# Reading a nanobody interface on a WG repeat-containing protein

A tryptophan on a loop is the landmark of this site on a WG repeat-containing protein from Flavobacteriia. It offers a binder both a broad ring to rest against and a backbone to hydrogen-bond with. The rest of the site mixes aliphatic side chains with polar and charged ones.

Target sequence: MKKYLLLLLLSVSLNGMAQEKNHYKKVFNYGEYKTDWALVQNITGTYGFINKEGKEVVPAIYLKIYPFETHKNKKYALIKNVAGAYGFIDENGQEAVKAIYWKKEEATQQLTMLTKK

Starting nanobody (VHH) sequence: EVQLVESGGGLVQAGGSLRLSCAASGFTDPALYMYWYRQAPGKQRVVVASISSDGDTAYSNSVKGRFTISRDNAKNTVYLQMNSLKPEDTAVYYCAREGRSGNRWVLHWGQGTQVTVSS

Every structure here is computed, and every statement about binding is inferred from those models rather than measured. Numbering runs sequentially along each chain and follows no antibody scheme. Each candidate is made from, and compared with, the best design so far, called the reference. Mutations are always in the binder.

## Charged target residues beside CDR2 and CDR3

With Ser52 to Arg in CDR2, the nanobody is predicted to bind far worse. The serine only grazes target Lys98, and with arginine the model cannot place the binder reliably. A long, positive side chain beside a lysine plausibly brings both crowding and repulsion.

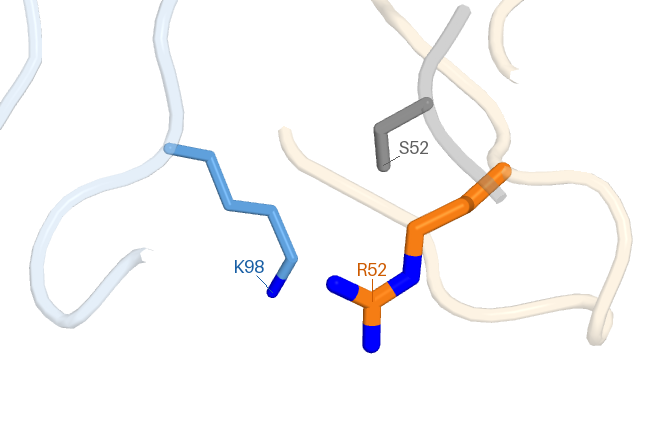
Ser52 to Arg, with the old side chain in gray, the new one in orange and target Lys98 in blue. Only one of the repeated predictions is pictured each time, with dashes for its possible hydrogen bonds; a bond that most other predictions lack is treated as absent in the text.

Arg100 to Lys in CDR3 leaves predicted affinity about the same, and the reference stays. Arginine forms a salt bridge with target Glu56, whereas lysine keeps the charge but finds no stable partner. This suggests that the bridge contributes little, as is common where water competes for the charges.

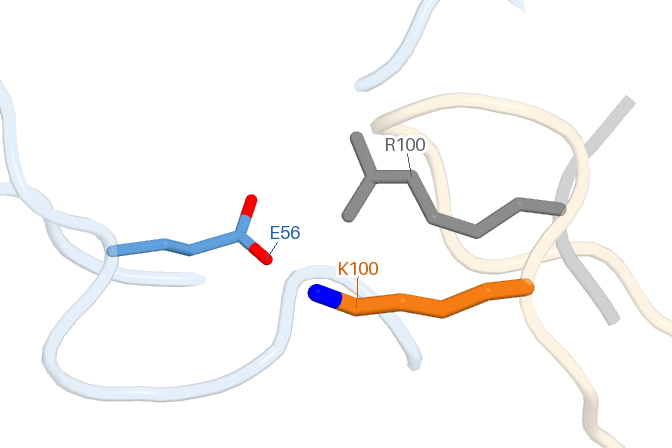
Arg100 to Lys beside target Glu56.

## The CDR1 and CDR2 face

Tyr35 to Val in CDR1, together with Thr57 to Met in CDR2, makes predicted affinity fall sharply. In the reference, Tyr35 rests on target Val82 and Ala83, while Thr57 brushes target Ile100. The candidate has no dependable binding geometry. Valine may be too short to replace the ring, though either mutation could be responsible.

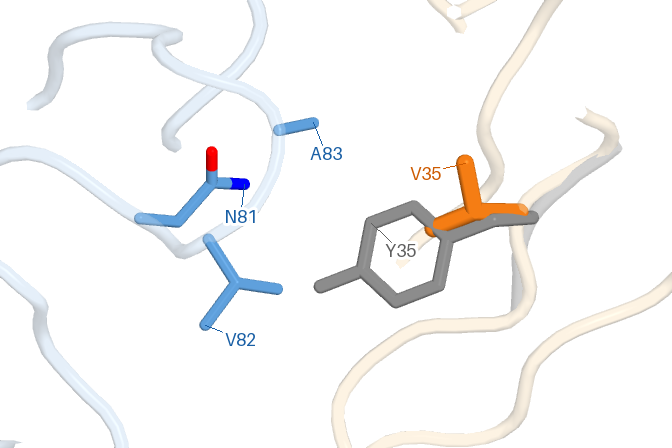
Tyr35 to Val, overlaid on the reference pose, with target Asn81, Val82 and Ala83.

The candidate pairing Tyr35 to Leu with Ala58 to Leu is predicted to bind much worse. Ala58, in CDR2, normally sits against target Ile100, but no convincing complex emerges here. Leucine could crowd that spot or fit poorly where the flat Tyr35 ring lay, and the pair cannot separate these explanations.

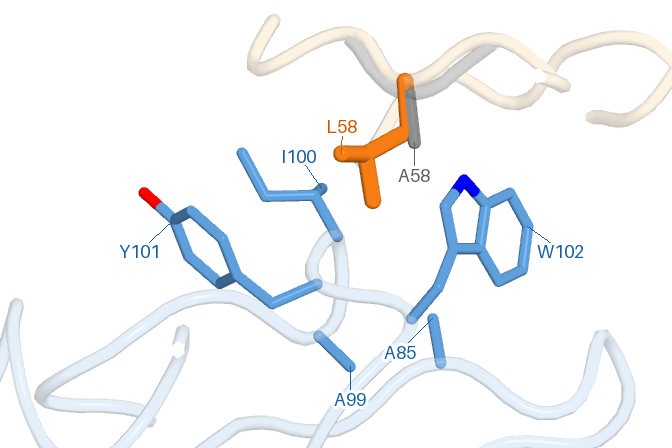
Ala58 to Leu, overlaid on the reference pose, near target Ala85, Ile100 and Trp102.

Predicted affinity falls steeply with Tyr33 to Phe in CDR1 plus Tyr59 to Lys in CDR2. Tyr33 lies against target Glu95 and Ala99, hydrogen-bonding to the former and to the backbone of the latter. Tyr59 uses its own backbone to bond with target Trp102. The candidate's placement is uncertain. Losing the Tyr33 hydroxyl is a reasonable suspect, but so is adding a charge at position 59.

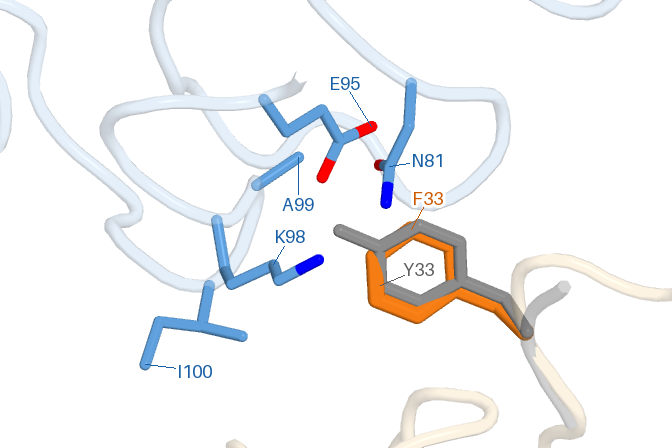
Tyr33 to Phe, overlaid on the reference pose, near target Asn81, Glu95 and Ala99.

## CDR3 and the CDR2 edge

Trp105 to Leu in CDR3 is predicted to bind far worse. The tryptophan spreads across target Pro59, Ala60 and Ile61, hydrogen-bonds to target Glu56, and bonds through its backbone to target Asn42. With leucine, the model finds no trustworthy arrangement. Hydrophobicity alone seems insufficient, since leucine has neither the breadth of the indole ring nor its NH donor.

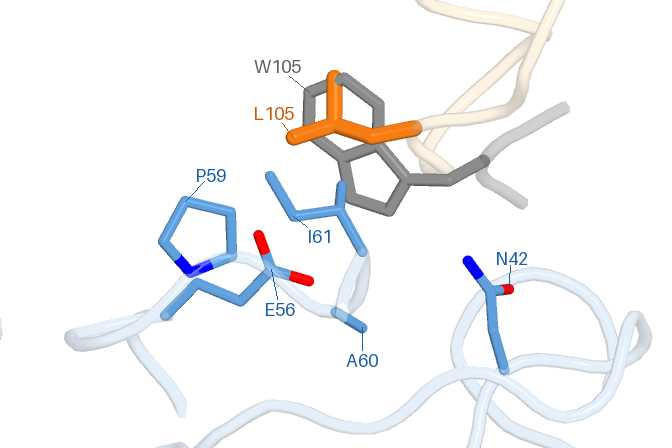
Trp105 to Leu among target Asn42, Glu56, Pro59, Ala60 and Ile61.

With Tyr59 to Met in CDR2 and Arg104 to Leu in CDR3, predicted affinity rises, and both mutations enter the reference. Met59 keeps the backbone bond to target Trp102. Where Arg104 touched only target Ile43, Leu104 also reaches target His23. Elsewhere, binder Ser52 settles against target Lys98, and the backbone of binder Asn103 bonds to His23. Leucine plausibly suits this partly nonpolar patch, although neither mutation can take the credit alone.

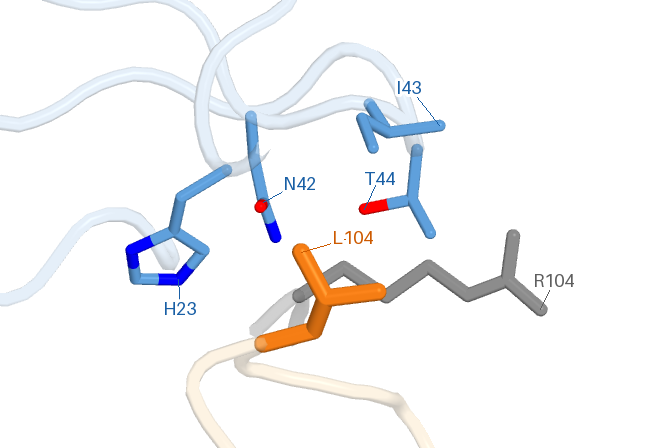
Arg104 to Leu beside target His23, Asn42, Ile43 and Thr44.

Asp56 to Gly in CDR2 is predicted to bind far better and is carried forward. The aspartate leans on target Ile100, which glycine hardly reaches. Binder Asp54 regains contact with target Lys98, while the bond from binder Asn103 to target His23 disappears. These contacts do not explain so large a gain. One possibility is that glycine, with its unusual backbone freedom, relaxes the loop.

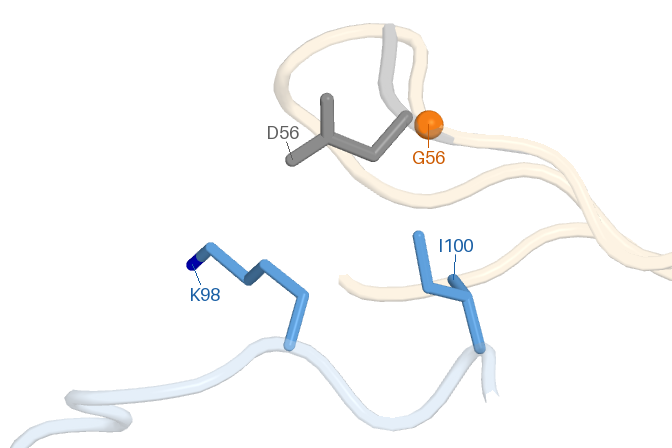
Asp56 to Gly near target Lys98 and Ile100.

## Around target Val82, Ala83 and Ile100

Tyr35 to Trp brings a large fall in predicted affinity. The tyrosine fits against target Val82 and Ala83, whereas tryptophan only skims them and neighbouring Asn81. The binder shifts: its Tyr37 loses a hydrogen bond to the Val82 backbone, its Val47 leaves Ala83, and its Ser52 leaves target Lys98. The larger ring appears to pry this face away.

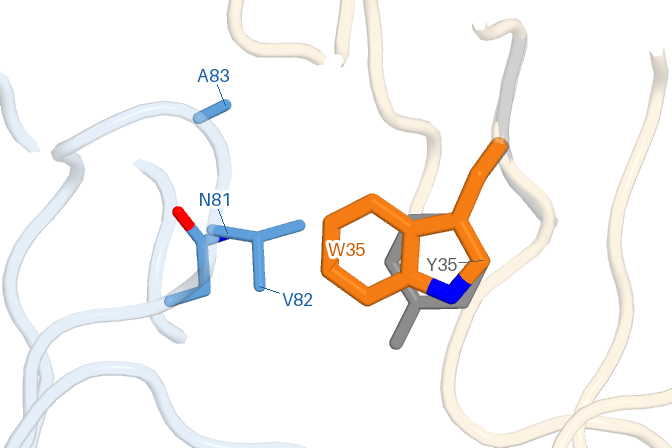
Tyr35 to Trp, with the old binder overlaid on the new pose, beside target Asn81, Val82 and Ala83.

The Thr57 to Ser candidate is predicted to bind worse. Both residues make only glancing contact with target Ile100, so the contacts offer no explanation. Threonine's branched side chain may help hold the local backbone in shape.

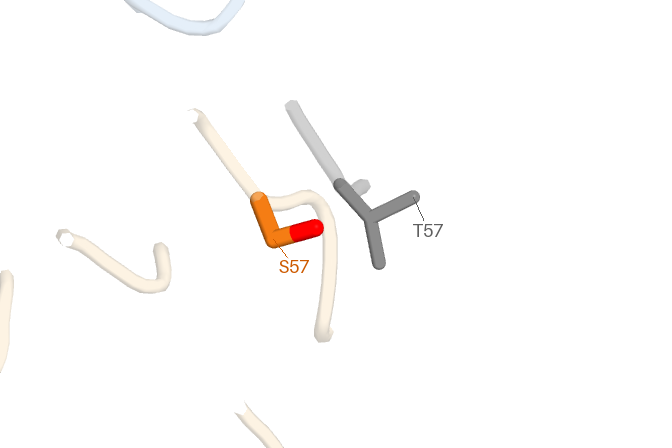
Thr57 to Ser, with no target residue near enough to be drawn.

Combining Ala58 to Arg with Arg100 to Ala makes predicted affinity fall sharply. In the reference, Ala58 nestles against target Ile100 and Trp102, and Arg100 pairs with target Glu56. The candidate cannot be positioned with confidence. Because lysine at position 100 gives up the salt bridge at no evident cost, bulk and charge at position 58 look the likelier cause, though this remains untested alone.

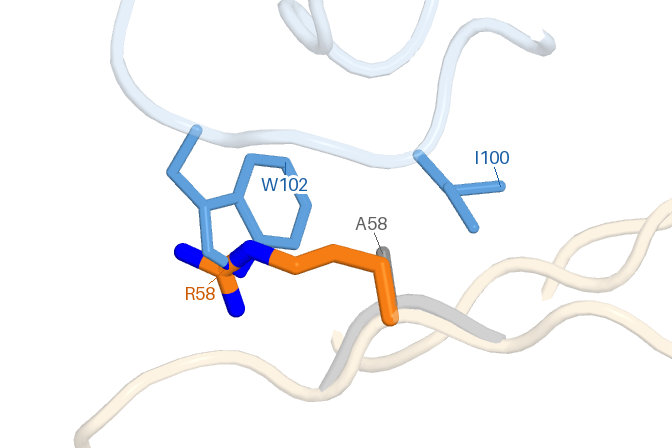
Ala58 to Arg, overlaid on the reference pose, with target Ile100 and Trp102.

With Tyr35 to Phe and Arg100 to Phe, the nanobody is predicted to bind much worse. Phe35 keeps target Ala83 but loses Val82, and Phe100 has no lasting contact to replace the salt bridge. The pose slides, bringing binder Tyr33 and Ser50 onto target Ile100 and moving the hydrogen bond of binder Tyr37 from the Val82 backbone to that of Ala83. Binder Val47 and Asp54 lose target Ala83 and Lys98, respectively. The Tyr35 hydroxyl may help set the alignment, but the second mutation clouds that reading.

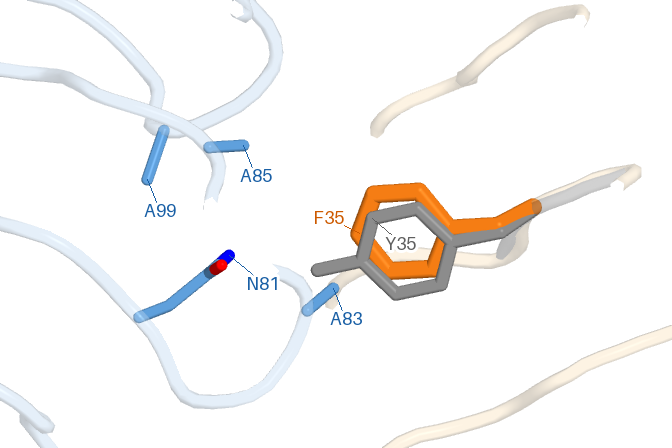
Tyr35 to Phe, with the old binder overlaid on the new pose, near target Asn81, Ala83, Ala85 and Ala99.

## CDR3 over target Pro59 to Ile61

Leu104 to Arg together with Trp105 to Tyr is predicted to bind far worse. The restored arginine keeps target Ile43 but gives up His23. Tyr105 retains the backbone bond to target Asn42 and the contact with Ile61, yet loses Glu56, Pro59 and Ala60. Both mutations shrink the CDR3 footprint, so both may contribute.

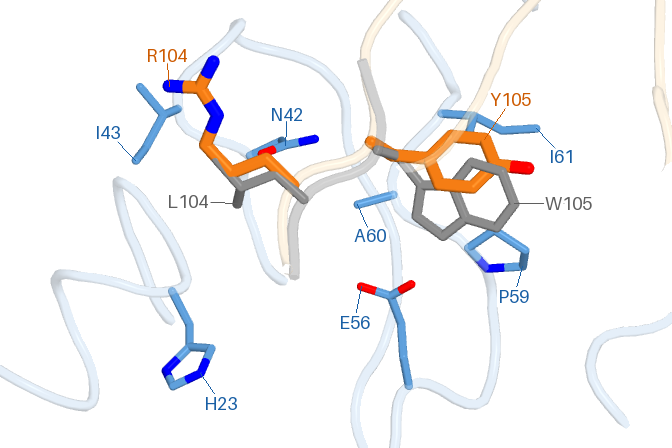
Trp105 to Tyr and Leu104 to Arg, with target residues including His23, Ile43, Glu56 and Ile61.

For Trp105 to Met alone, predicted affinity falls steeply. Like tyrosine, methionine holds on to target Asn42 and Ile61 while losing the Glu56 hydrogen bond and the Pro59 and Ala60 surface. Taken with the leucine result, this suggests that the site needs the indole's particular combination of area and donor position.

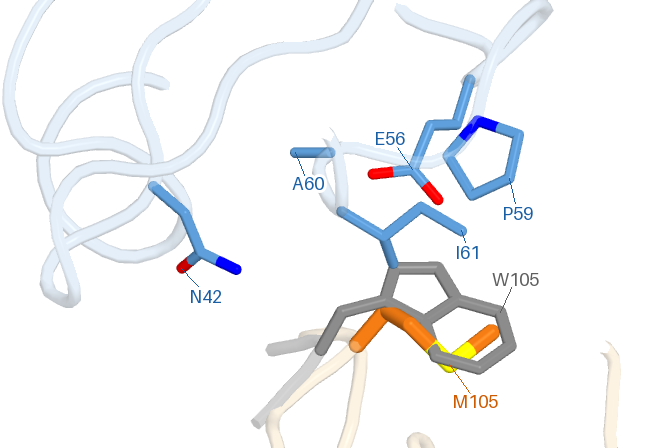
Trp105 to Met among target Asn42, Glu56, Pro59, Ala60 and Ile61.

## Along target Glu95 to Trp102

Ser50 to Ile in CDR2 is predicted to bind better and joins the reference. Serine has no consistent target contact, whereas isoleucine reaches target Ala83 and Trp102, probably filling a nonpolar gap. Binder Tyr37 loses its hydrogen bond to the target Val82 backbone, so that bond appears dispensable here.

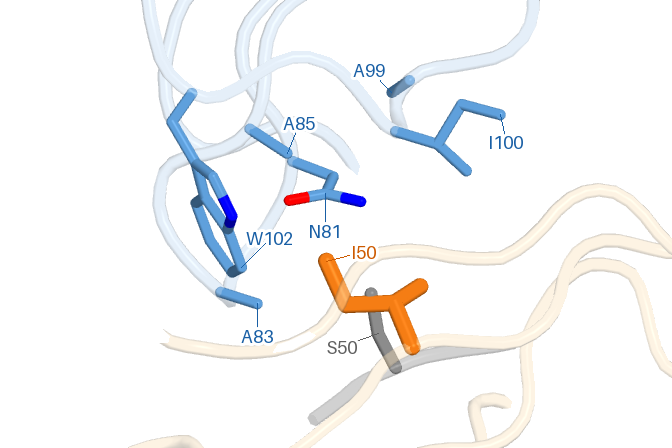
Ser50 to Ile near target Ala83, Ala85, Ile100 and Trp102.

Thr57 to Leu with Ala58 to Tyr produces a large fall in predicted affinity. In the reference, Thr57 skims target Ile100, and Ala58 sits against Ile100 and Trp102. The candidate docks differently, with Leu57 on target Pro59 and Ile61, and Tyr58 on target Asn81 and Val82. These new contacts probably signal that the original fit is no longer available. Crowding at position 58 would agree with the leucine and arginine results there.

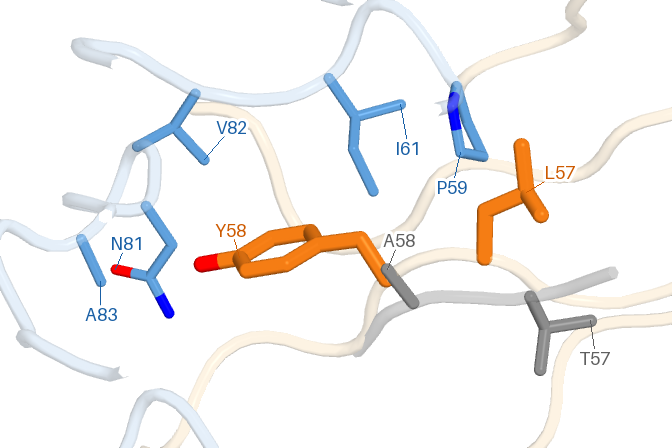
Ala58 to Tyr and Thr57 to Leu, with the old binder overlaid on the new pose, near target Pro59, Ile61, Asn81 and Val82.

With Tyr33 to Trp, the nanobody is predicted to bind far worse. Tryptophan still touches target Glu95 and Ala99 and adds Ile61, Tyr62 and Asn81, but the hydrogen bonds to Glu95 and the Ala99 backbone are gone. Wider contact apparently cannot replace a well-placed hydroxyl, which phenylalanine also lacks.

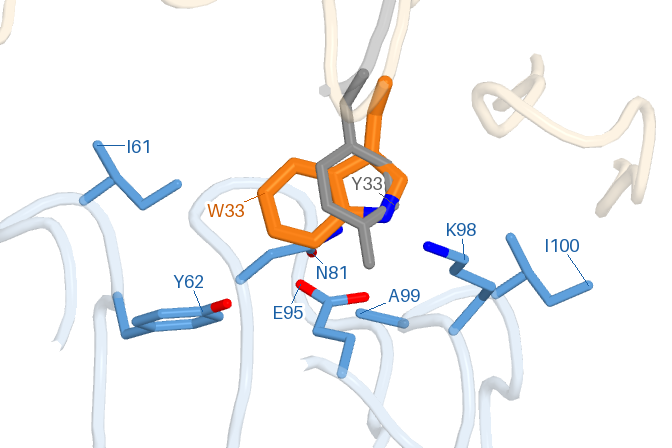
Tyr33 to Trp with target residues including Ile61, Tyr62, Asn81, Glu95 and Ala99.

## The interface as a whole

The best design of the series carries Ser50 to Ile, Asp56 to Gly, Tyr59 to Met and Arg104 to Leu. It is predicted to bind far better than the start, and its interface is modelled with confidence.

Final sequence: EVQLVESGGGLVQAGGSLRLSCAASGFTDPALYMYWYRQAPGKQRVVVAIISSDGGTAMSNSVKGRFTISRDNAKNTVYLQMNSLKPEDTAVYYCAREGRSGNLWVLHWGQGTQVTVSS

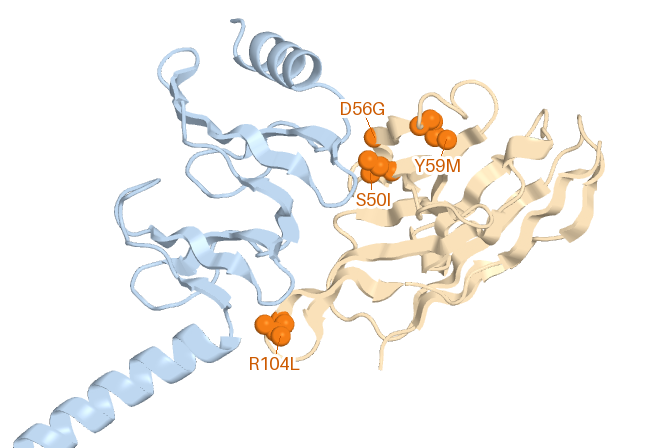
The final complex, with the target in pale blue, the binder in pale orange and the side chains that differ from the start as orange spheres.

The predictions favor a binder built around specific aromatic side chains: Tyr33 bonding to target Glu95 and Ala99, Tyr35 resting on target Val82 and Ala83, and Trp105 covering target Pro59 to Ile61 while bonding to Glu56. Every candidate that replaces one of them, even with another aromatic residue, is predicted to bind far worse.

Around these anchors, the models favor a nonpolar isoleucine at binder position 50 against target Ala83 and Trp102, glycine at 56, and threonine over serine at 57. Leucine at 104, facing target His23 and Ile43, is favored as a pair with methionine at 59, while position 100 accepts lysine as well as arginine. The predictions argue against a long, positive side chain at 52 beside target Lys98. They also point to keeping 58 small against target Ile100 and Trp102, although that evidence comes only from paired mutations.